The target is an IS200/IS605 family transposase from Flavobacterium. The site lies mostly on its beta strands, where aliphatic side chains mix with histidines and tyrosines.

Target sequence: MSRRDCIKWQIHIHFVFAVKYRKAIIHKNWRDELFKYISGIIKNNNHKLLAINGVSDYVPILIGIRPVQSISELMKTVKQNSSKWINENKYINSHFEWQEGDMEHFYIVNLN

The binder is a 112-residue nanobody, which starts as: EVQLVESGGGLVQAGGSLRLSCVASGILSSDTPTAWYRQPPGNERDWVATIVHRFLFYADSVKGRFTVSRDNAKNTLYLQMNSLEPEDTATYYCWDSSRQIWGQGTLVTVSS

Modelled complex:
Amino acid sequence: MSRRDCIKWQIHIHFVFAVKYRKAIIHKNWRDELFKYISGIIKNNNHKLLAINGVSDYVPILIGIRPVQSISELMKTVKQNSSKWINENKYINSHFEWQEGDMEHFYIVNLN
Amino acid sequence: EVQLVESGGGLVQAGGSLRLSCVASGILSSDTPTAWYRQPPGNERDWVATIVHRFLFYADSVKGRFTVSRDNAKNTLYLQMNSLEPEDTATYYCWDSSRQIWGQGTLVTVSS
Repeated sequence: MSRRDCIKWQIHIHFVFAVKYRKAIIHKNWRDELFKYISGIIKNNNHKLLAINGVSDYVPILIGIRPVQSISELMKTVKQNSSKWINENKYINSHFEWQEGDMEHFYIVNLN
Repeated sequence: EVQLVESGGGLVQAGGSLRLSCVASGILSSDTPTAWYRQPPGNERDWVATIVHRFLFYADSVKGRFTVSRDNAKNTLYLQMNSLEPEDTATYYCWDSSRQIWGQGTLVTVSS
């Protein structure tokens, strides 16, 4: 079977999001709601959420991505929409932000 | 250069247990994902479990039955598989994100 005949872009992305300054502010009482919201963002962008977990300052995510959207655009969408959602629902008393740049890691798995 | 070698596969009856090992010939970083995937006969390779730092992720189909772990001193990734079902029959592969490499696989057959 040639590579071109079998190109189903099964690409998995491991993302890791950290809260800005590693503040431990994602408390258990709303953490599951955050995961549901992020799941919705990923599904609405026609990708598949494979796993999400996290603690108070750190959220690793595994996604099956379709190659119709750049990884950078998806990451931006998830971070912007989830931070906006956290702040609008006032889950914390301060302004929530994800850590930018150097704390953002993703790793591509190509299953072809 | 660095290679991954899976072992521990075999034939087991439903309800049984197996422990798979994945030995790396070089240092595995604990800060980057390492994962188990499996390929059932005639099917695509599916995600099973991932370990990154202290986080453990599992596919829904194996959650509660499988446990992934890492021994950094031995550069070894483990998959403890309990309560095995015939649907778990597959070739199991380990994957290292930092080098983007796969092992050659170990066959697990679960008989009813």

Residues are numbered sequentially along each chain, not by an antibody scheme. All structures and effects described here come from computation, and none has been measured in an experiment.

At the outset, the nanobody's CDR1 and CDR3 loops meet around target Tyr107, CDR2 covers the surface near target Pro60, and the framework reaches target His12, Leu62, Val109 and Leu111. Each variant is built on, and compared with, the best design so far, called the baseline. Replacements are always in the binder.

The first variant is F57H/W95R. Phe57 in CDR2 rests against target Ala51, Asn53 and Pro60, and Trp95 in CDR3 against target Val109. The pair scores below the baseline and is dropped. No reliable binding pose emerges, but polar side chains plausibly suit these largely nonpolar patches poorly.

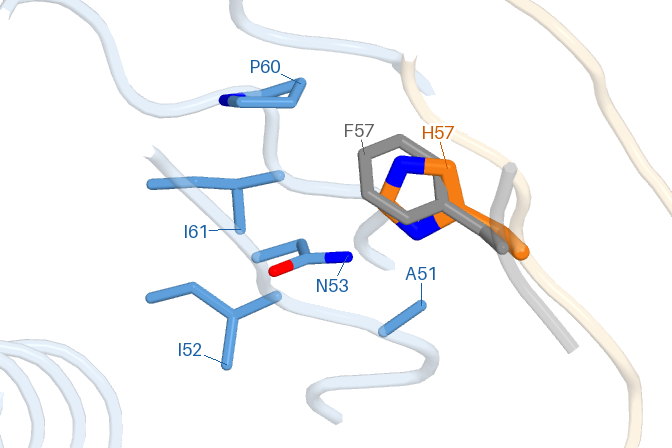
F57H near target Ala51, Asn53 and Pro60, with the old side chain in gray, the new one in orange and target residues in blue. These views use one predicted model apiece and draw its polar contacts as dashes; the text follows the consensus of the predictions, so the two can differ.

T32N/P33S changes CDR1, where both original residues touch target Tyr107 and Pro33 also meets target His14. It is predicted to be strongly beneficial and becomes the baseline. Asn32 makes no lasting contact, while Ser33 lies against His14 and hydrogen-bonds to it. Binder Thr50 gives up its own bond to that histidine and, along with Phe57, gains contact with target Leu62. A small hydroxyl may be a good partner for the imidazole ring, though the two replacements share the credit.

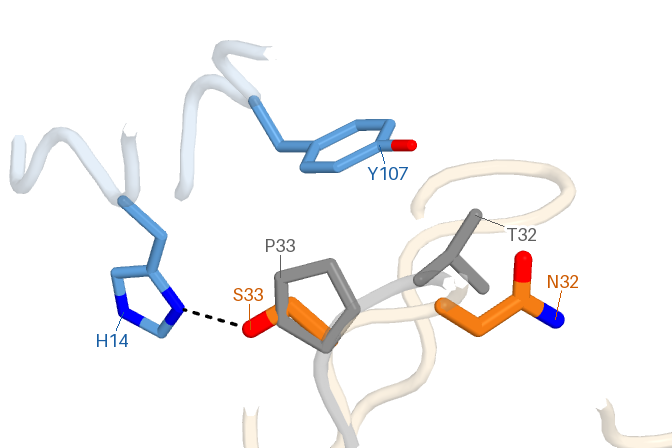
T32N/P33S beside target His14 and Tyr107.

S33P/H53G restores proline in place of the serine bonded to target His14 and removes a CDR2 histidine that leans on target Tyr58. The result is computed to be unfavorable, so the baseline stands. Pro33 touches His14 without bonding to it, Gly53 has no stable contact, and binder Thr50 and Phe57 leave target Leu62. Losses in either loop could be responsible.

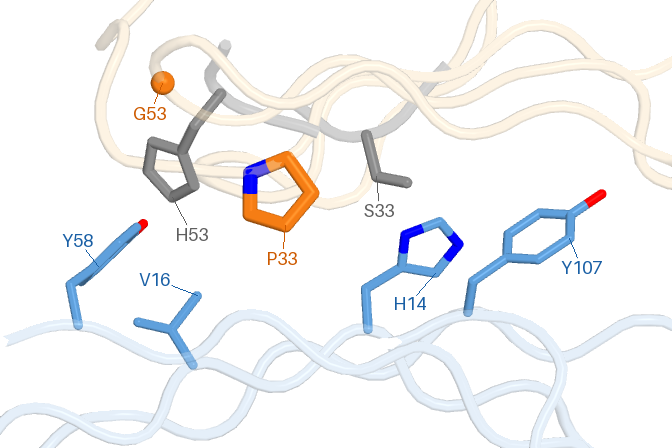
S33P/H53G with target His14, Val16, Tyr58 and Tyr107.

In H53N/F55Y, the histidine against target Tyr58 changes together with Phe55, which spans target Asn53, Gly54, Val55, Tyr58 and Pro60. This variant scores far below the baseline and is discarded. Its placement on the target is too uncertain for contacts to explain the drop.

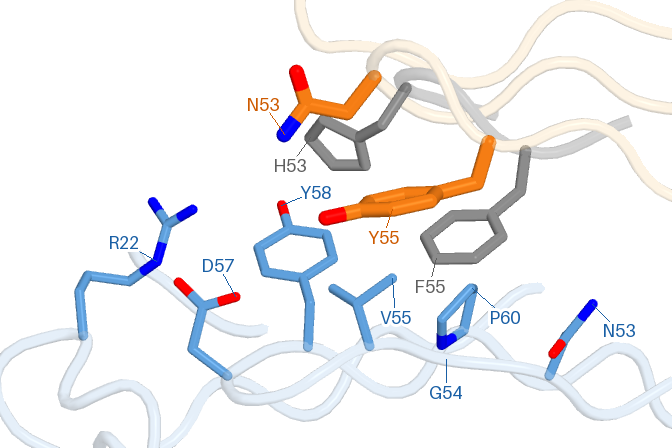
H53N/F55Y among target Asn53, Gly54, Val55, Tyr58 and Pro60.

S97G removes a small CDR3 side chain that touches target Tyr107. The replacement is predicted to be neutral and is not adopted. Gly97 only grazes the tyrosine, which suggests that the serine's contact contributes little.

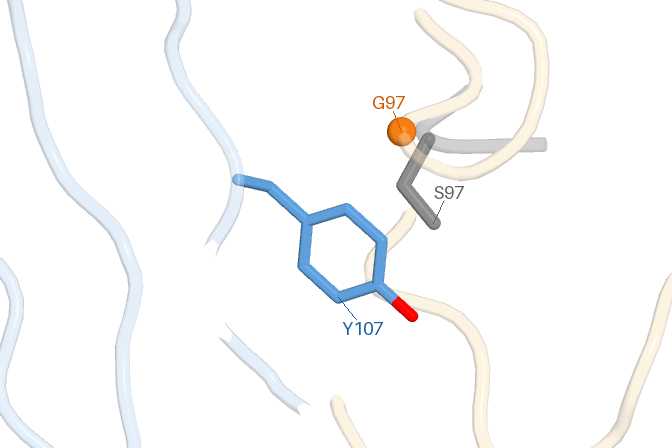
S97G next to target Tyr107.

D31N/W95P alters Asp31, a CDR1 residue in marginal contact with target Tyr107, and Trp95, now lying against target His14 and Val109. It scores about level with the baseline, which is retained. The nanobody shifts: Pro95 meets target Ile108, and binder Tyr37 and Arg45 engage target Asn110, the arginine through hydrogen bonds. Meanwhile binder Ser33 loses His14 and Tyr37 loses Val109. The gains and losses appear to cancel.

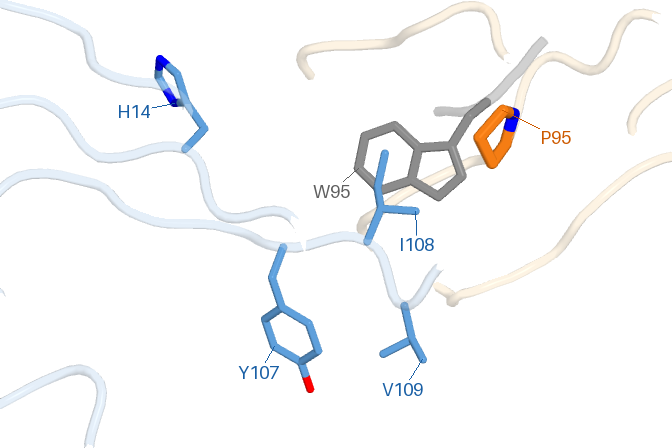
W95P with target His14, Tyr107, Ile108 and Val109.

V52Y/S97G enlarges a CDR2 valine that touches target Pro60 and again removes the serine side chain beside target Tyr107. The combination is computed to be favorable, and both replacements enter the baseline. Tyr52 reaches target His14 and Val16 as well as Pro60, while Gly97 hardly meets Tyr107. Since S97G alone is neutral, the gain probably comes from the aromatic ring covering surface that valine cannot reach.

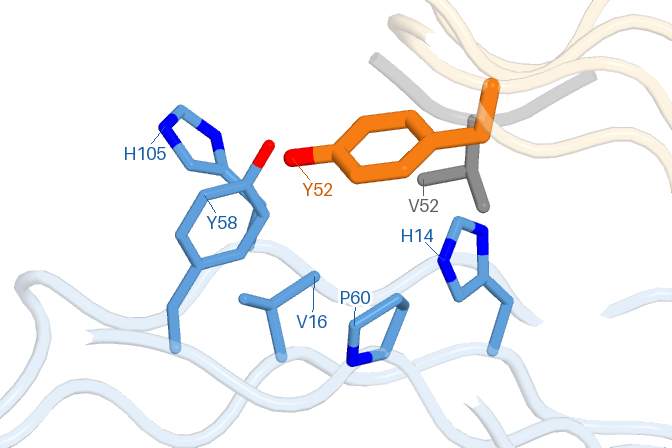
V52Y near target His14, Val16 and Pro60.

S33R/Q100K introduces two positive charges. Ser33 bonds to target His14 and touches Tyr107, while Gln100 in CDR3 brushes target Tyr107 and Ile108. Predicted to be strongly deleterious, the variant is dropped. No dependable pose is found. Arginine may be too bulky for the serine's place, although the lysine could also contribute.

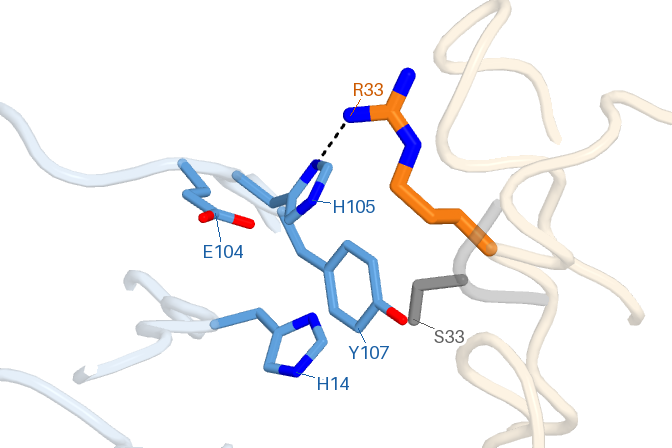
S33R with target His14, Glu104, His105 and Tyr107.

N32H puts a ring where asparagine scarcely reaches target Tyr107. The computed effect is neutral, and Asn32 stays. His32 both contacts the tyrosine and hydrogen-bonds to it, a reminder that an added bond need not help, perhaps because the partners must give up bonds to water.

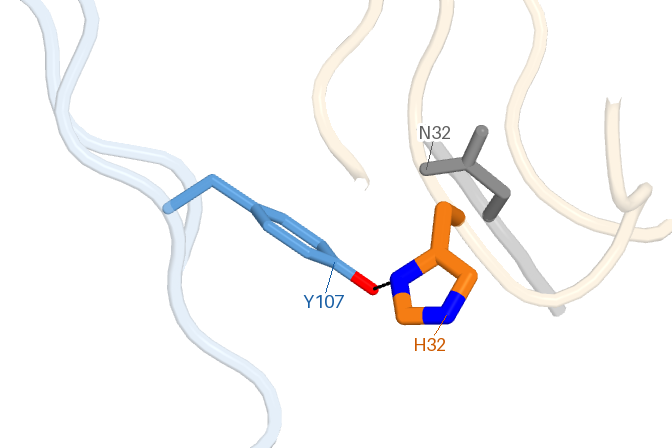
N32H beside target Tyr107.

Y52N/R54F replaces the ring lying across target His14, Val16 and Pro60, along with a CDR2 arginine that touches target Val55. It scores far below the baseline and is set aside. Asn52 has no persistent contact, and Phe54 meets target Tyr58. Binder His53 loses its hydrogen bond to that tyrosine, and Thr50 and Phe57 lose target Leu62. Removing the ring at position 52 is a plausible cause, but is not tested alone.

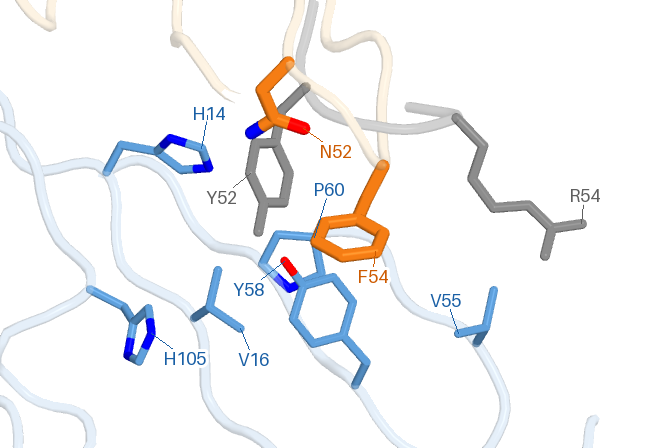
Y52N/R54F among target His14, Val16, Val55, Tyr58 and Pro60.

G97Y adds a large side chain where glycine skims target Tyr107. It is predicted to be neutral, so glycine remains. Tyr97 lies against target His14, Tyr107 and Val109, and the contacts do not explain why this extra coverage brings no benefit.

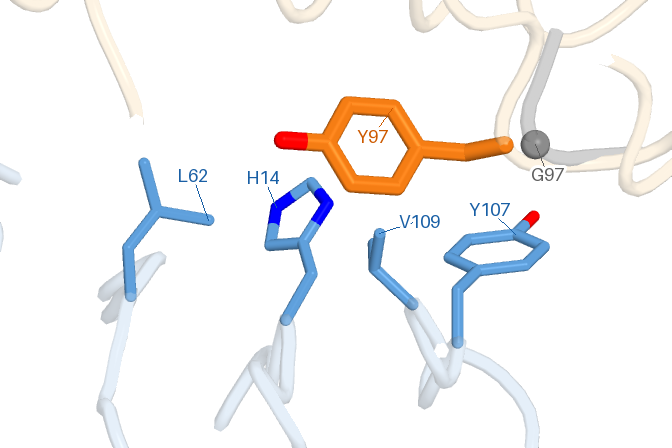
G97Y with target His14, Leu62, Tyr107 and Val109.

Q100M exchanges the glutamine at the fringe of target Tyr107 and Ile108 for a nonpolar residue of similar length. This variant scores above the baseline and takes its place. Met100 settles against both residues, and binder Trp102 gains a hydrogen bond to the backbone of target Asn110. A flexible thioether probably suits this aromatic and aliphatic surface better than an amide does.

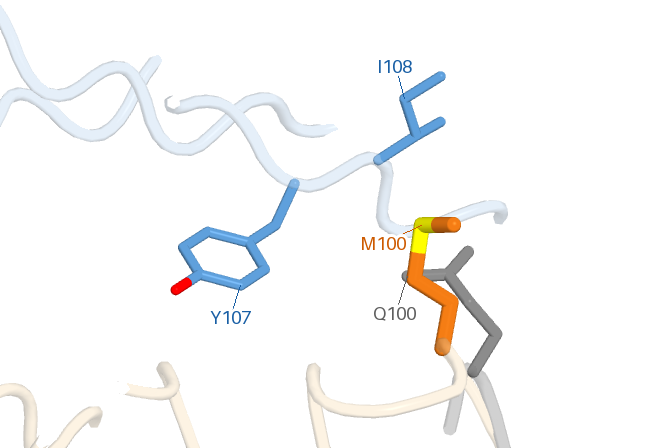
Q100M beside target Tyr107 and Ile108.

G97E places a carboxylate at the glycine that lightly touches target Tyr107. The replacement is computed to be unfavorable and is not kept. Glu97 hydrogen-bonds to target His14, His105 and Tyr107. However, binder Ser33 loses its bond to His14 and its contact with Tyr107, and the backbone of binder Asp31 loses a bond to Tyr107. Glutamate seems to compete with CDR1 for the same partners, and partly burying its charge may add a cost.

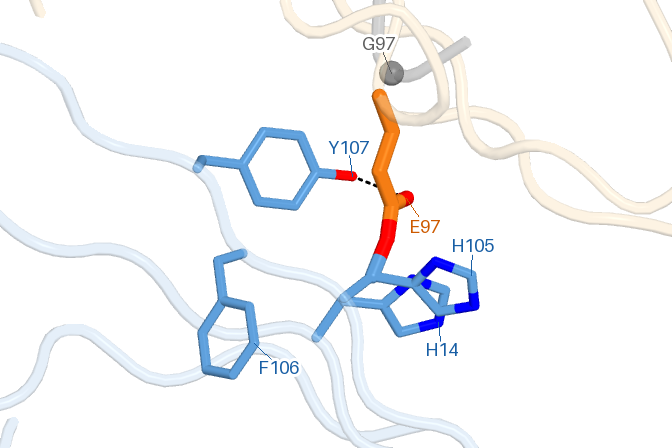
G97E near target His14, His105 and Tyr107.

D31L/Y52N changes the aspartate whose backbone bonds to target Tyr107 and the tyrosine now covering target His14, Val16, Pro60 and Tyr107. The pair is predicted to be strongly deleterious, leaving the baseline unchanged. Leu31 hardly reaches Tyr107, and Asn52 keeps only Pro60. Binder Tyr37 and Thr50 pick up His14, while Arg54 loses target Val55. Both variants containing Y52N fall sharply, which points toward the missing ring, though each carries a second replacement.

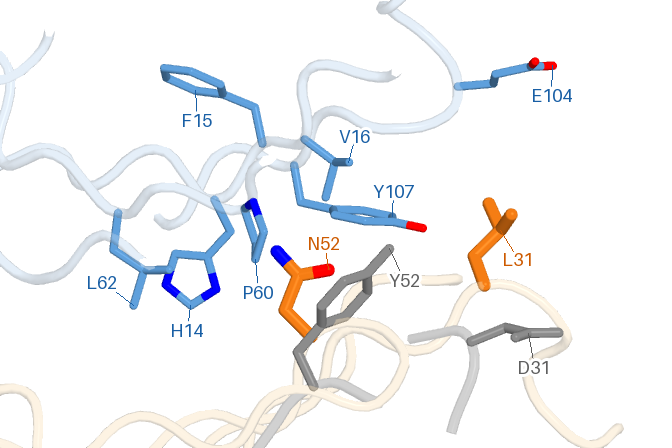
D31L/Y52N with target His14, Val16, Pro60 and Tyr107.

N32V/Y52F replaces the asparagine at the edge of target Tyr107 and removes the hydroxyl from the ring over target His14, Val16, Pro60 and Tyr107. It scores on a par with the baseline and is not carried forward. Val32 contacts Tyr107, and Phe52 covers target His14, Phe15, Pro60, Leu62 and Tyr107. Binder Asp31 and His53 lose their hydrogen bonds, and Arg54 leaves target Val55. The ring seems to matter more than its hydroxyl, although valine may offset a loss.

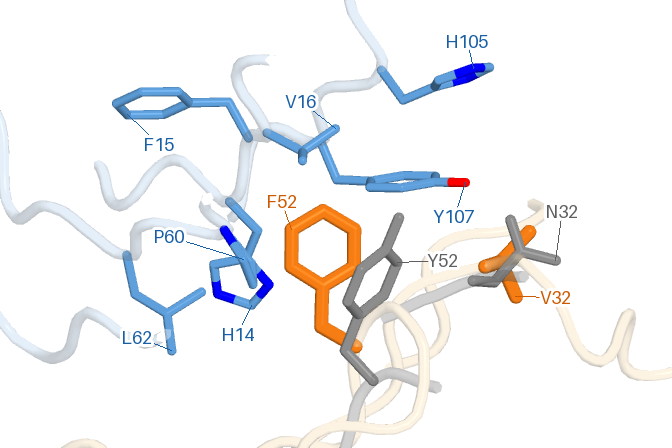
N32V/Y52F among target His14, Phe15, Pro60, Leu62 and Tyr107.

G97L puts a branched, nonpolar side chain on the glycine bordering target Tyr107. It scores below the baseline and is dropped. Leu97 contacts target Tyr107 and Val109, but binder Asp31 and Ser33 lose their interactions with Tyr107, and His53 its bond to target Tyr58. Like glutamate, leucine may unsettle CDR1. Size alone is an unlikely explanation, since tyrosine is tolerated here on an earlier baseline.

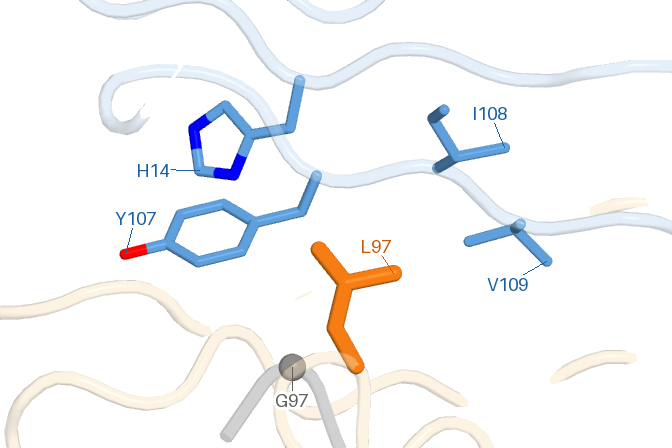
G97L near target His14, Tyr107, Ile108 and Val109.

F57L/G97W shrinks the side chain spanning target Ala51, Asn53, Pro60 and Leu62 and enlarges the glycine near target Tyr107. The variant is computed to be highly unfavorable and is discarded. Leu57 retains only Ala51 and Asn53, while Trp97 spreads over target His14, Leu62, Tyr107, Ile108 and Val109. The hydrogen bonds from binder Asp31 and His53 disappear, as does the contact of Arg54 with target Val55. Lost coverage at position 57, crowding at 97, or both could account for the drop.

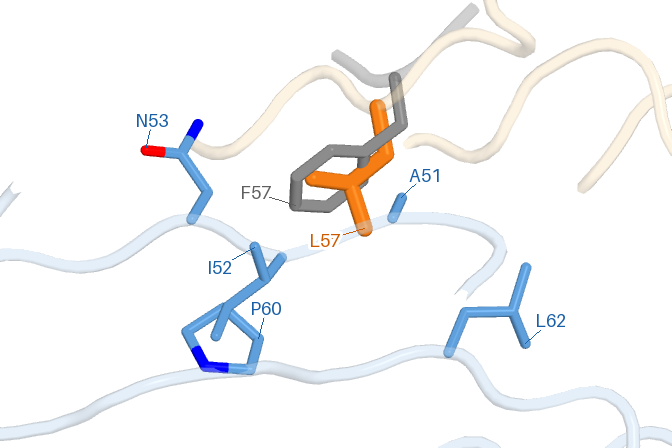
F57L with target Ala51, Asn53, Pro60 and Leu62.

S33T/F57I puts beta-branched residues in place of the serine at target His14 and Tyr107 and the phenylalanine over target Ala51, Asn53, Pro60 and Leu62. It scores far below the baseline and is not adopted. With no trustworthy pose, the cause stays open, but one or both positions may be sensitive to side-chain shape.

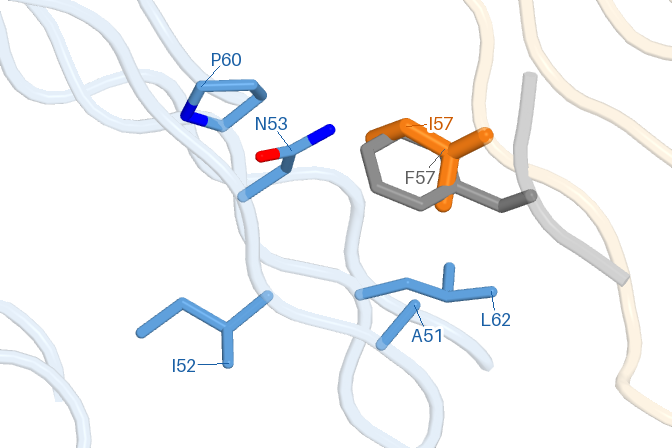
F57I beside target Ala51, Asn53, Pro60 and Leu62.

The best design overall carries T32N/P33S/V52Y/S97G/Q100M. It scores far above the starting nanobody, and its interface is predicted with confidence.

Final sequence: EVQLVESGGGLVQAGGSLRLSCVASGILSSDNSTAWYRQPPGNERDWVATIYHRFLFYADSVKGRFTVSRDNAKNTLYLQMNSLEPEDTATYYCWDGSRMIWGQGTLVTVSS

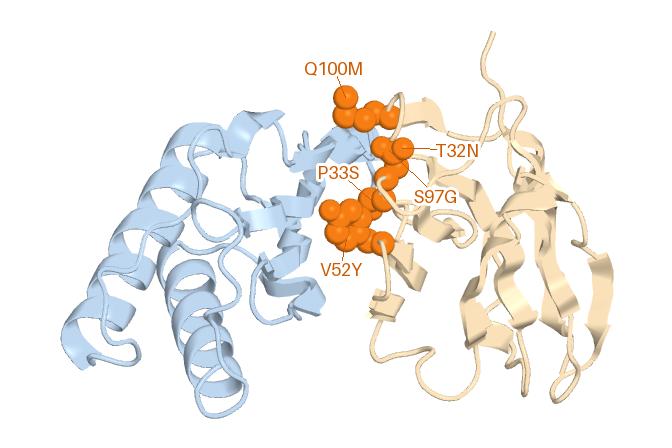
The whole final complex, with the target in pale blue, the binder in pale orange and side chains that differ from the start as orange spheres.

Against this target, the predictions favor broad aromatic and nonpolar coverage with a few well-placed polar groups. In the binder's CDR2, that means a ring at position 52 over target His14 and Pro60, with His53, Phe55 and Phe57 retained around target Tyr58, Pro60 and Leu62, although those three are only changed in paired replacements. In CDR1, they favor serine at 33 bonding to target His14, introduced together with asparagine at the more tolerant position 32. In CDR3, they favor methionine at 100 against target Tyr107 and Ile108, while a small residue suffices at 97. The framework completes the modelled interface, with Tyr37 and Trp102 on target Val109 and Leu111, Trp47 on target Leu50 and Leu62, and Glu44 in a salt bridge with target Lys8.

The predictions argue against giving up the rings at binder positions 52 and 57, enlarging residue 33, or placing glutamate or leucine at 97. Extra contacts around target His14 and Tyr107 are not expected to help when they merely displace those the binder already makes.